Binding a carrier domain with a nanobody

How can a binder cover a greasy patch bordered by acids? Burying hydrocarbon is generally favorable, but burying a carboxylate is costly unless a partner replaces the water it loses. This site on a carrier domain-containing protein from Paenibacillaceae poses that problem.

Target sequence: MARSEHVEGEVTLTIPQSALLEQLITKKLCEVFNRTVEVGSETDLRDEGLDSLKMIALIVSIEVEFDIQIDDDDLLIDNFSSIKKIAILLSGKYGEQ

Starting nanobody: EVQLVESGGGVVQPGGSLRLSCAASGFTINRHRAYWYRQAAGIERELIASINSDSRTDYVDSVKGRFTISRDNSENTMYLQMNSLRAEDTGLYYCAAPFRPLGKRAQLYWGQGTLVTVSS

A model of the two together, with the target as the first chain:
């Protein structure tokens, strides 16, 4: 079982640096899709089969992993349509939490 | 203490219906994200239905059109109406909700599960 290791900052949990974060997002996508989803960071995940329920399953996994609660206002499929967009959302709005 | 308790499982023939309930305590289900999962024997628990804070619902394709998630905030209870049941729907059904108590970690809270058996 792989577990992310993080360095303690001023808060209890932190979102990892961008490169590691994208790797973690890819791993969670593979779990949610129950298949290999190894695509470029800008590849449109809707073309890979991302829909609303898969987005929700991904969000659940992310919230538990990083001890965050993603605002309902951010739950738009376009915000999750690429690995890069997901990483930017998490590292920006949720990175200091 | 946050608690979720499922009920309403049972044995039903194919084509039949069941309504599952998920009673919440320790927090208010009103305008709160909540989920239904199911677990068939030998398979990992899977998300099958969700309801978000503004009551938008989403379903896995295999249950879409047959299952309906809803809630009754006056009873602090979420429901899963299951119609046109198939043998493949047999499994343990769990409700779950993400909750972050003030000053504590975000967690996904689970009920104990309620068993649904669809057999001819």
């Amino acid at each position: 079982m792989a577990r992310s290791e993080h360095v303690e900052g001023e808060v209890t949990l932190t979102i990892p640096q961008s490169a590691l974060l994208e790797q973690l997002i890819t791993k969670k996508l593979c779990e949610v899709f129950n298949r290999t989803v190894e695509v470029g960071s800008e590849t449109d995940l809707r073309d890979e089969g991302l829909d609303s329920l898969k987005m929700i399953a991904l969000i659940v996994s992310i919230e538990v992993e990083f001890d965050i609660q993603i605002d309902d206002d951010d739950l738009l499929i376009d915000n999750f349509s690429s690995i890069k967009k997901i990483a930017i959302l998490l590292s920006g709005k949720y990175g200091e939490q | 203490e946050v608690q979720l308790v499922e009920s309403g499982g049972g044995v039903v023939q194919p084509g039949g219906s069941l309504r599952l309930s998920c009673a919440a305590s320790g927090f208010t289900i009103n305008r709160h994200r909540a989920y239904w999962y199911r677990q068939a024997a030998g398979i990992e628990r899977e998300l099958i239905a969700s309801i978000n804070s503004d009551s938008r619902t989403d379903y896995v394709d295999s249950v879409k059109g047959r299952f309906t998630i809803s809630r009754d905030n006056s009873e602090n209870t979420m429901y899963l109406q299951m119609n046109s049941l198939r043998a493949e729907d047999t499994g343990l059904y769990y409700c779950a909700a993400p909750f972050r108590p003030l000053g504590k970690r975000a967690q996904l809270y689970w009920g104990q599960g309620t068993l649904v058996t669809v057999s001819s």

All structures and binding outcomes here are computed predictions, not laboratory measurements. Numbering runs sequentially along each chain. Mutations are always in the binder, and each mutant is built on and compared with the current lead, initially the starting nanobody.

Consider Y35F+S53R. In CDR1, Y35 rests on target I56 and V60; in CDR2, S53 hydrogen-bonds to target D72. Does the pair raise, lower or preserve binding?

Result: It raises predicted binding and becomes the current lead. F35 keeps both contacts, while R53 forms a salt bridge with target D72 and a hydrogen bond to the target's I70 backbone. Charge pairing plausibly helps, though neither mutation is tested alone.

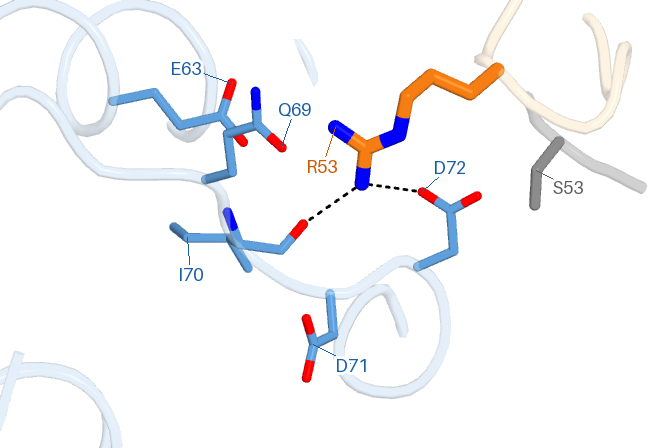
S53R near target I70 and D72, with the old side chain gray, the new one orange and target residues blue. These views use one predicted model apiece and draw its polar contacts as dashes; the text counts only contacts that most of the models share.

Binder D54 in CDR2 sits near the like-charged target D72, and L108 in CDR3 grazes target V60 and V64. Is binding impaired by D54N+L108N?

Result: Yes, predicted binding is impaired. Both asparagines only brush the same neighbors. Removing a repulsion should help, so the contacts leave this loss unexplained.

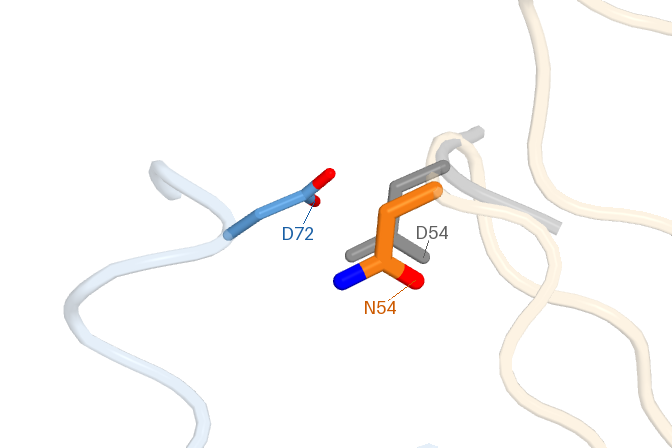
D54N beside target D72.

Binder S50 in CDR2 skims target L53 and I56, while R100 in CDR3 salt-bridges target D67. If built, would S50D+R100H beat the current lead?

Result: Probably not; it is predicted to fall far short. No reliable bound arrangement emerges. An acid beside hydrocarbon and the loss of a positive charge could both contribute.

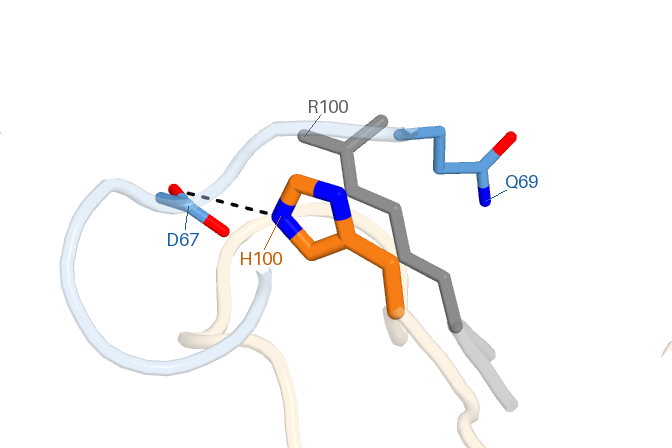
R100H with target D67 and Q69.

Binder D54 neighbors target D72, and R56 in CDR2 lightly touches target M55, I56 and L75. Does D54H+R56L gain or lose affinity?

Result: It loses predicted affinity. H54 lies against target D72, but L56 finds no lasting contact. Losing arginine's charge near an acidic target may matter.

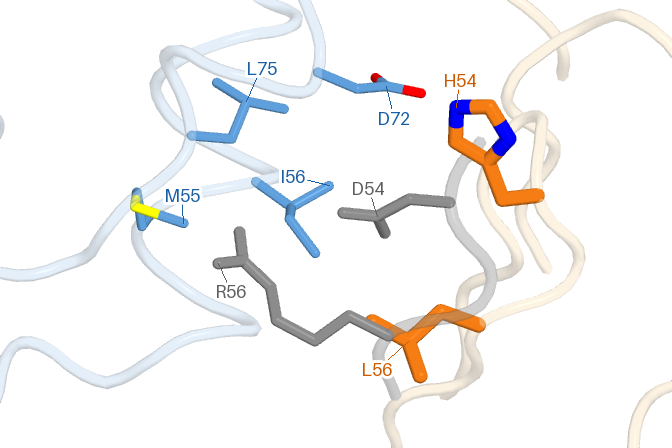
D54H+R56L with target M55, I56, D72 and L75.

In CDR3, P98 contacts target V60, while A106 touches target V64 and bonds through its backbone to target D67. How is binding affected by P98T+A106Q?

Result: Positively, in the prediction, making this the current lead. T98 still meets target V60. Q106 keeps the backbone bond and adds a hydrogen bond to the target's I68 backbone, and binder R105 gains a salt bridge with target D67. Together these may anchor the loop better.

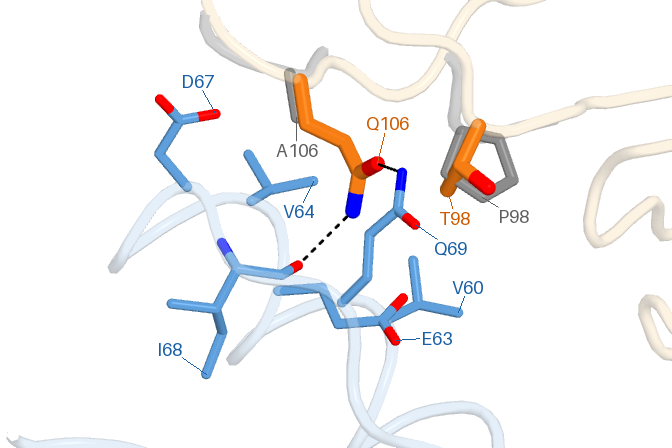
P98T+A106Q with target V60, V64, D67 and I68.

Consider N52K+R53N in CDR2. N52 hydrogen-bonds to target D72; R53 now pairs with target E63 and D72 and bonds to the I70 backbone. Does binding rise, fall or hold?

Result: Predicted binding falls. K52 lies against target I56, D72 and L75, and N53 contacts D72, but neither forms a salt bridge, a likely cost.

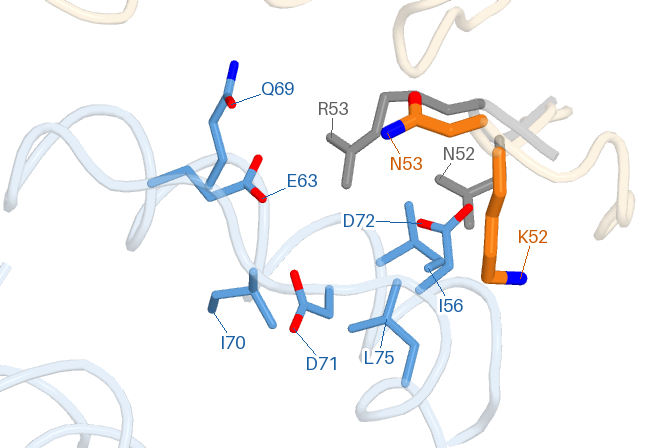
N52K+R53N with target E63, I70, D72 and L75.

In CDR1, R33 salt-bridges target E63 and D72 and bonds to the I70 backbone. Binder R56 now bonds to the target's L75 backbone. Is binding impaired by R33Y+R56L?

Result: Yes, modelled binding is impaired. Y33 settles on target I56 and V60, L56 disengages, and binder R53 loses its bridge to target D72. The new packing apparently cannot repay the lost polar contacts.

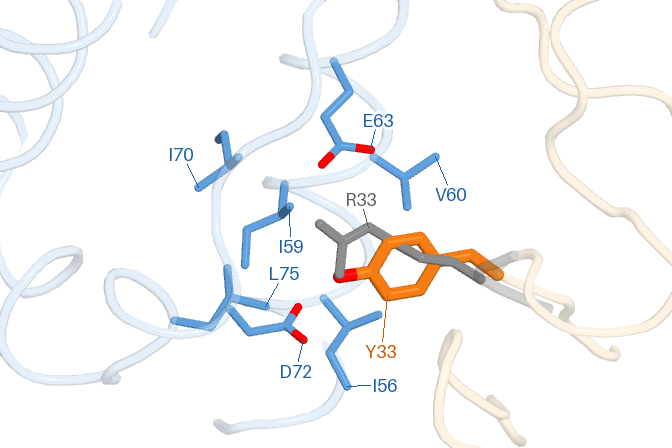
R33Y with target I56, V60, E63 and D72.

Binder F35 covers target I56 and V60, and S50 grazes target L53 and I56. Would F35P+S50G, once built, outdo the current lead?

Result: Probably not; they are predicted to be about even, and the lead stays. P35 and G50 make only glancing contact. Binder R33 now leans on target I56, I59 and V60, perhaps compensating for the missing aromatic ring.

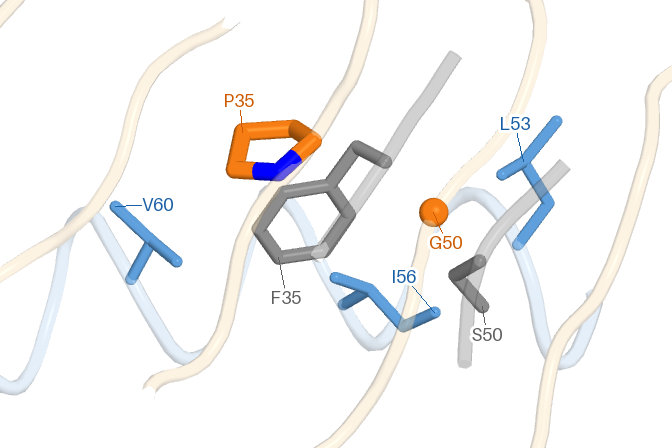
F35P+S50G with target L53, I56 and V60.

Binder R33 holds target E63, I70 and D72, while F35 meets target I56 and V60. Does R33N+F35Y gain or lose affinity?

Result: It loses computed affinity. Y35 preserves the packing, but N33 scarcely reaches target E63. The uncompensated loss of salt bridges is the likely cause.

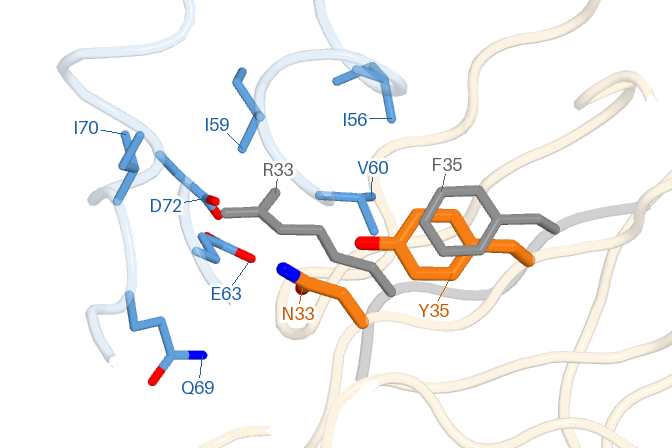
R33N+F35Y with target I56, V60, E63 and D72.

Starting from those same R33 and F35 contacts, how is binding affected by R33I+F35Y?

Result: Negatively, by a large predicted margin. Y35 packs as before, and I33 merely brushes target I56 and L75. Only position 33 differs from the previous mutant, suggesting that branched hydrocarbon suits these acidic surroundings less than an amide does.

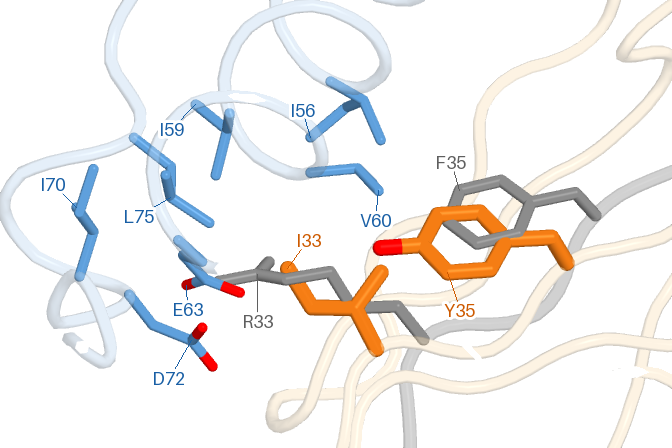
R33I+F35Y with target I56, E63, D72 and L75.

Consider F35Y+S55G. F35 sits on target I56 and V60, while S55 in CDR2 has no stable target contact. Is binding raised, lowered or preserved?

Result: Predicted binding is raised, and this becomes the current lead. Y35 keeps the same partners and G55 has none, but binder R33, L47 and N52 gain packing against target L75, I56 and D72, respectively. Glycine may let the loop settle, though its effect cannot be separated from tyrosine's.

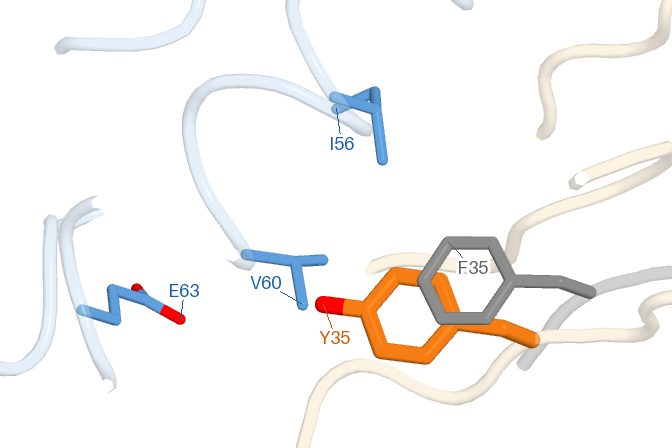
F35Y with target I56, V60 and E63.

Binder Y35 covers target I56 and V60, and N52 rests against target D72. Is binding impaired by Y35R+N52H?

Result: Yes, severely, according to the prediction. R35 retains only target V60, and H52 shifts to target I56 and L75. Placing a charge on the hydrophobic patch is probably costly.

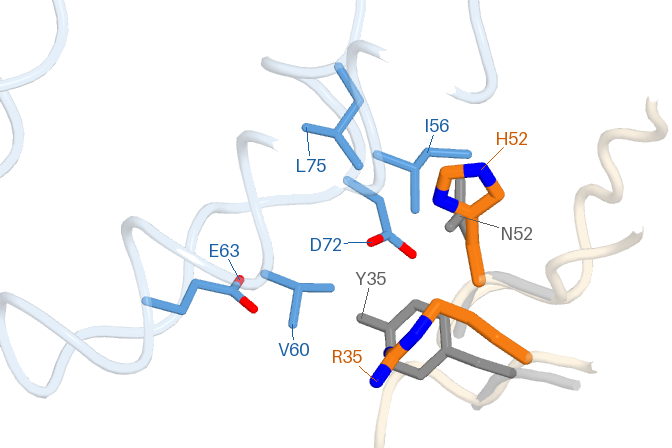
Y35R+N52H with target I56, V60, D72 and L75.

Binder Y35 contacts target I56 and V60, while S50 hardly reaches target L53 and I56. If made, would Y35F+S50Y beat the current lead?

Result: Probably not; it is expected to fall short. F35 keeps its partners, and Y50 hydrogen-bonds to target S52 and presses on L53 and I56. However, binder framework residue L47 loses target I56 and A57, suggesting that the added bulk displaces existing packing.

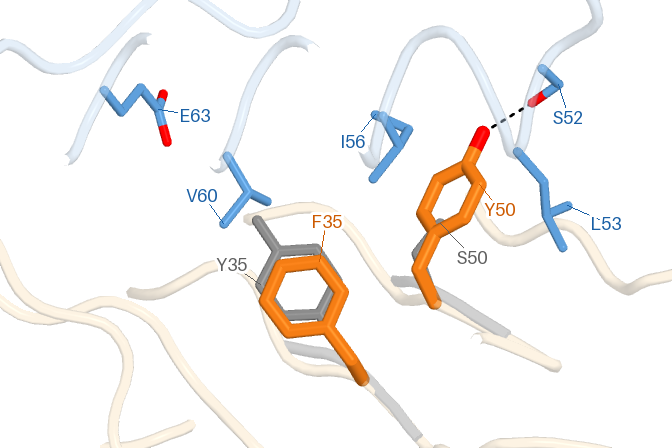
Y35F+S50Y with target S52, L53, I56 and V60.

Binder R33 engages target E63, I70, D72 and L75, and D58 in CDR2 hydrogen-bonds to target S52. Does R33T+D58G gain or lose affinity?

Result: It loses a great deal of predicted affinity. T33 only grazes target D72, and G58 target L53. Removing two polar anchors together probably explains the drop.

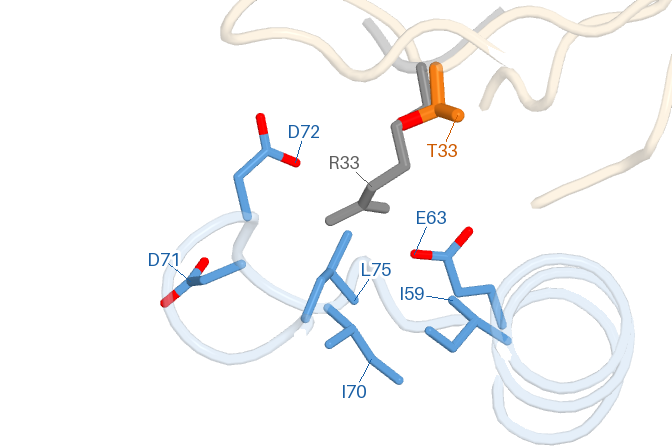
R33T with target E63, I70, D72 and L75.

With binder Y35 on target I56 and V60, and N52 against target D72, how is binding affected by Y35D+N52Y?

Result: Very negatively, as modelled. D35 scarcely meets target I56. Y52 spreads over target I56, D72 and L75, while binder R33 loses its links to I70, D72 and L75. An acid facing hydrocarbon and crowding by the new ring are both plausible causes.

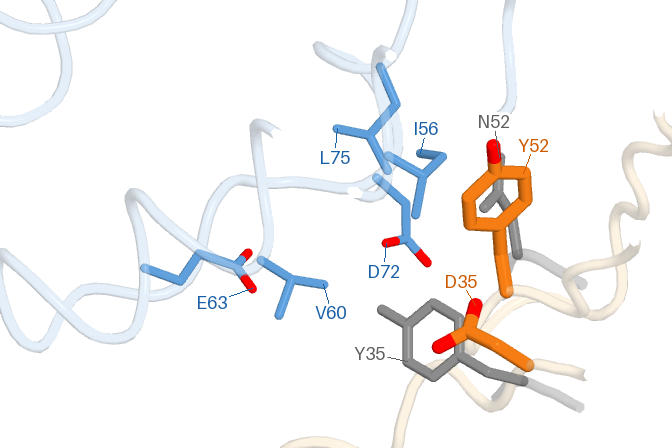
Y35D+N52Y with target I56, V60, D72 and L75.

Consider S50R+R53Y. S50 skims target L53 and I56, and R53 now bonds through its backbone to target D72. Does the pair raise, lower or preserve binding?

Result: It sharply lowers predicted binding. R50 salt-bridges target D72, but Y53 only brushes target Q69, binder Y35 loses target I56, and binder D54 loses its backbone bond to target D72. The new bridge may come at its neighbors' expense.

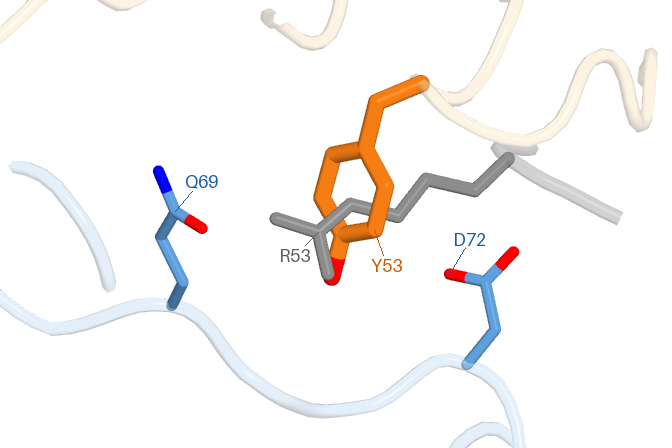
R53Y with target Q69 and D72.

Binder R33 engages target E63, I70, D72 and L75, and N52 touches target D72. Is binding impaired by R33G+N52I?

Result: No, predicted binding is roughly preserved, and the lead stays. G33 has no lasting contact, I52 lies against target D72 and L75, and binder R53 gains packing on target Q69 and D72. This may compensate, although the contacts do not fully explain why losing arginine is tolerated here.

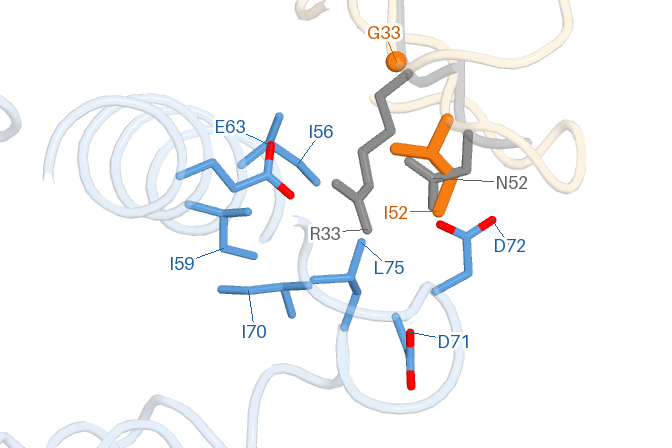
R33G+N52I with target E63, I70, D72 and L75.

Binder D58 hydrogen-bonds to target S52, and R100 salt-bridges target D67. Assuming D58H+R100M were built, would it beat the current lead?

Result: Probably not; its predicted binding is weaker. H58 touches target S52 and I56, and M100 touches target D67. Simple packing seems a poor substitute for the two polar bonds.

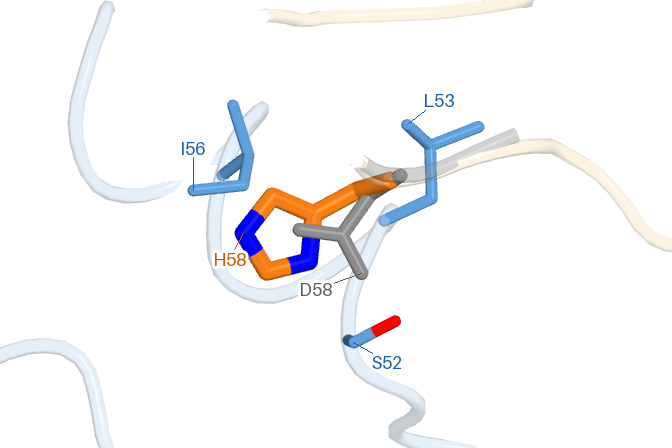
D58H with target S52, L53 and I56.

The best design overall is the lead produced by F35Y+S55G. It carries S53R+S55G+P98T+A106Q, with position 35 back at tyrosine. It is predicted to bind far better than the start, through a confidently modelled interface.

Final sequence: EVQLVESGGGVVQPGGSLRLSCAASGFTINRHRAYWYRQAAGIERELIASINRDGRTDYVDSVKGRFTISRDNSENTMYLQMNSLRAEDTGLYYCAATFRPLGKRQQLYWGQGTLVTVSS

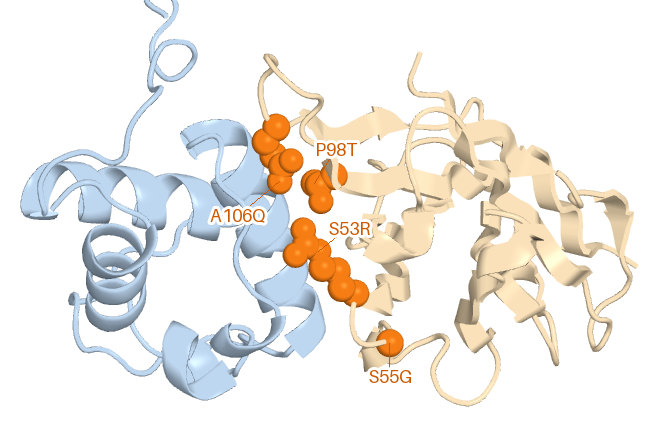
The final complex, with the target pale blue, the binder pale orange and side chains that differ from the start as orange spheres.

Over the target's hydrophobic L53, I56, A57 and V60, the predictions favor uncharged packing from binder Y35, L47 and L108. Tyrosine and phenylalanine both serve at position 35, and position 50 seems best kept small. Around target E63 and D72, they favor binder R33 and R53, supported by N52 and D54. Near target D67, they favor binder R100 and R105, with Q106 bonding to the target backbone. Binder D58 adds a hydrogen bond to target S52.

Because every mutant carries two mutations, these preferences are inferences, and the even results for F35P+S50G and R33G+N52I show that neither the aromatic ring nor R33 is indispensable. In general, the predictions argue against charge at binder position 35, bulk or charge at 50, and trading established salt bridges and hydrogen bonds for mere contact.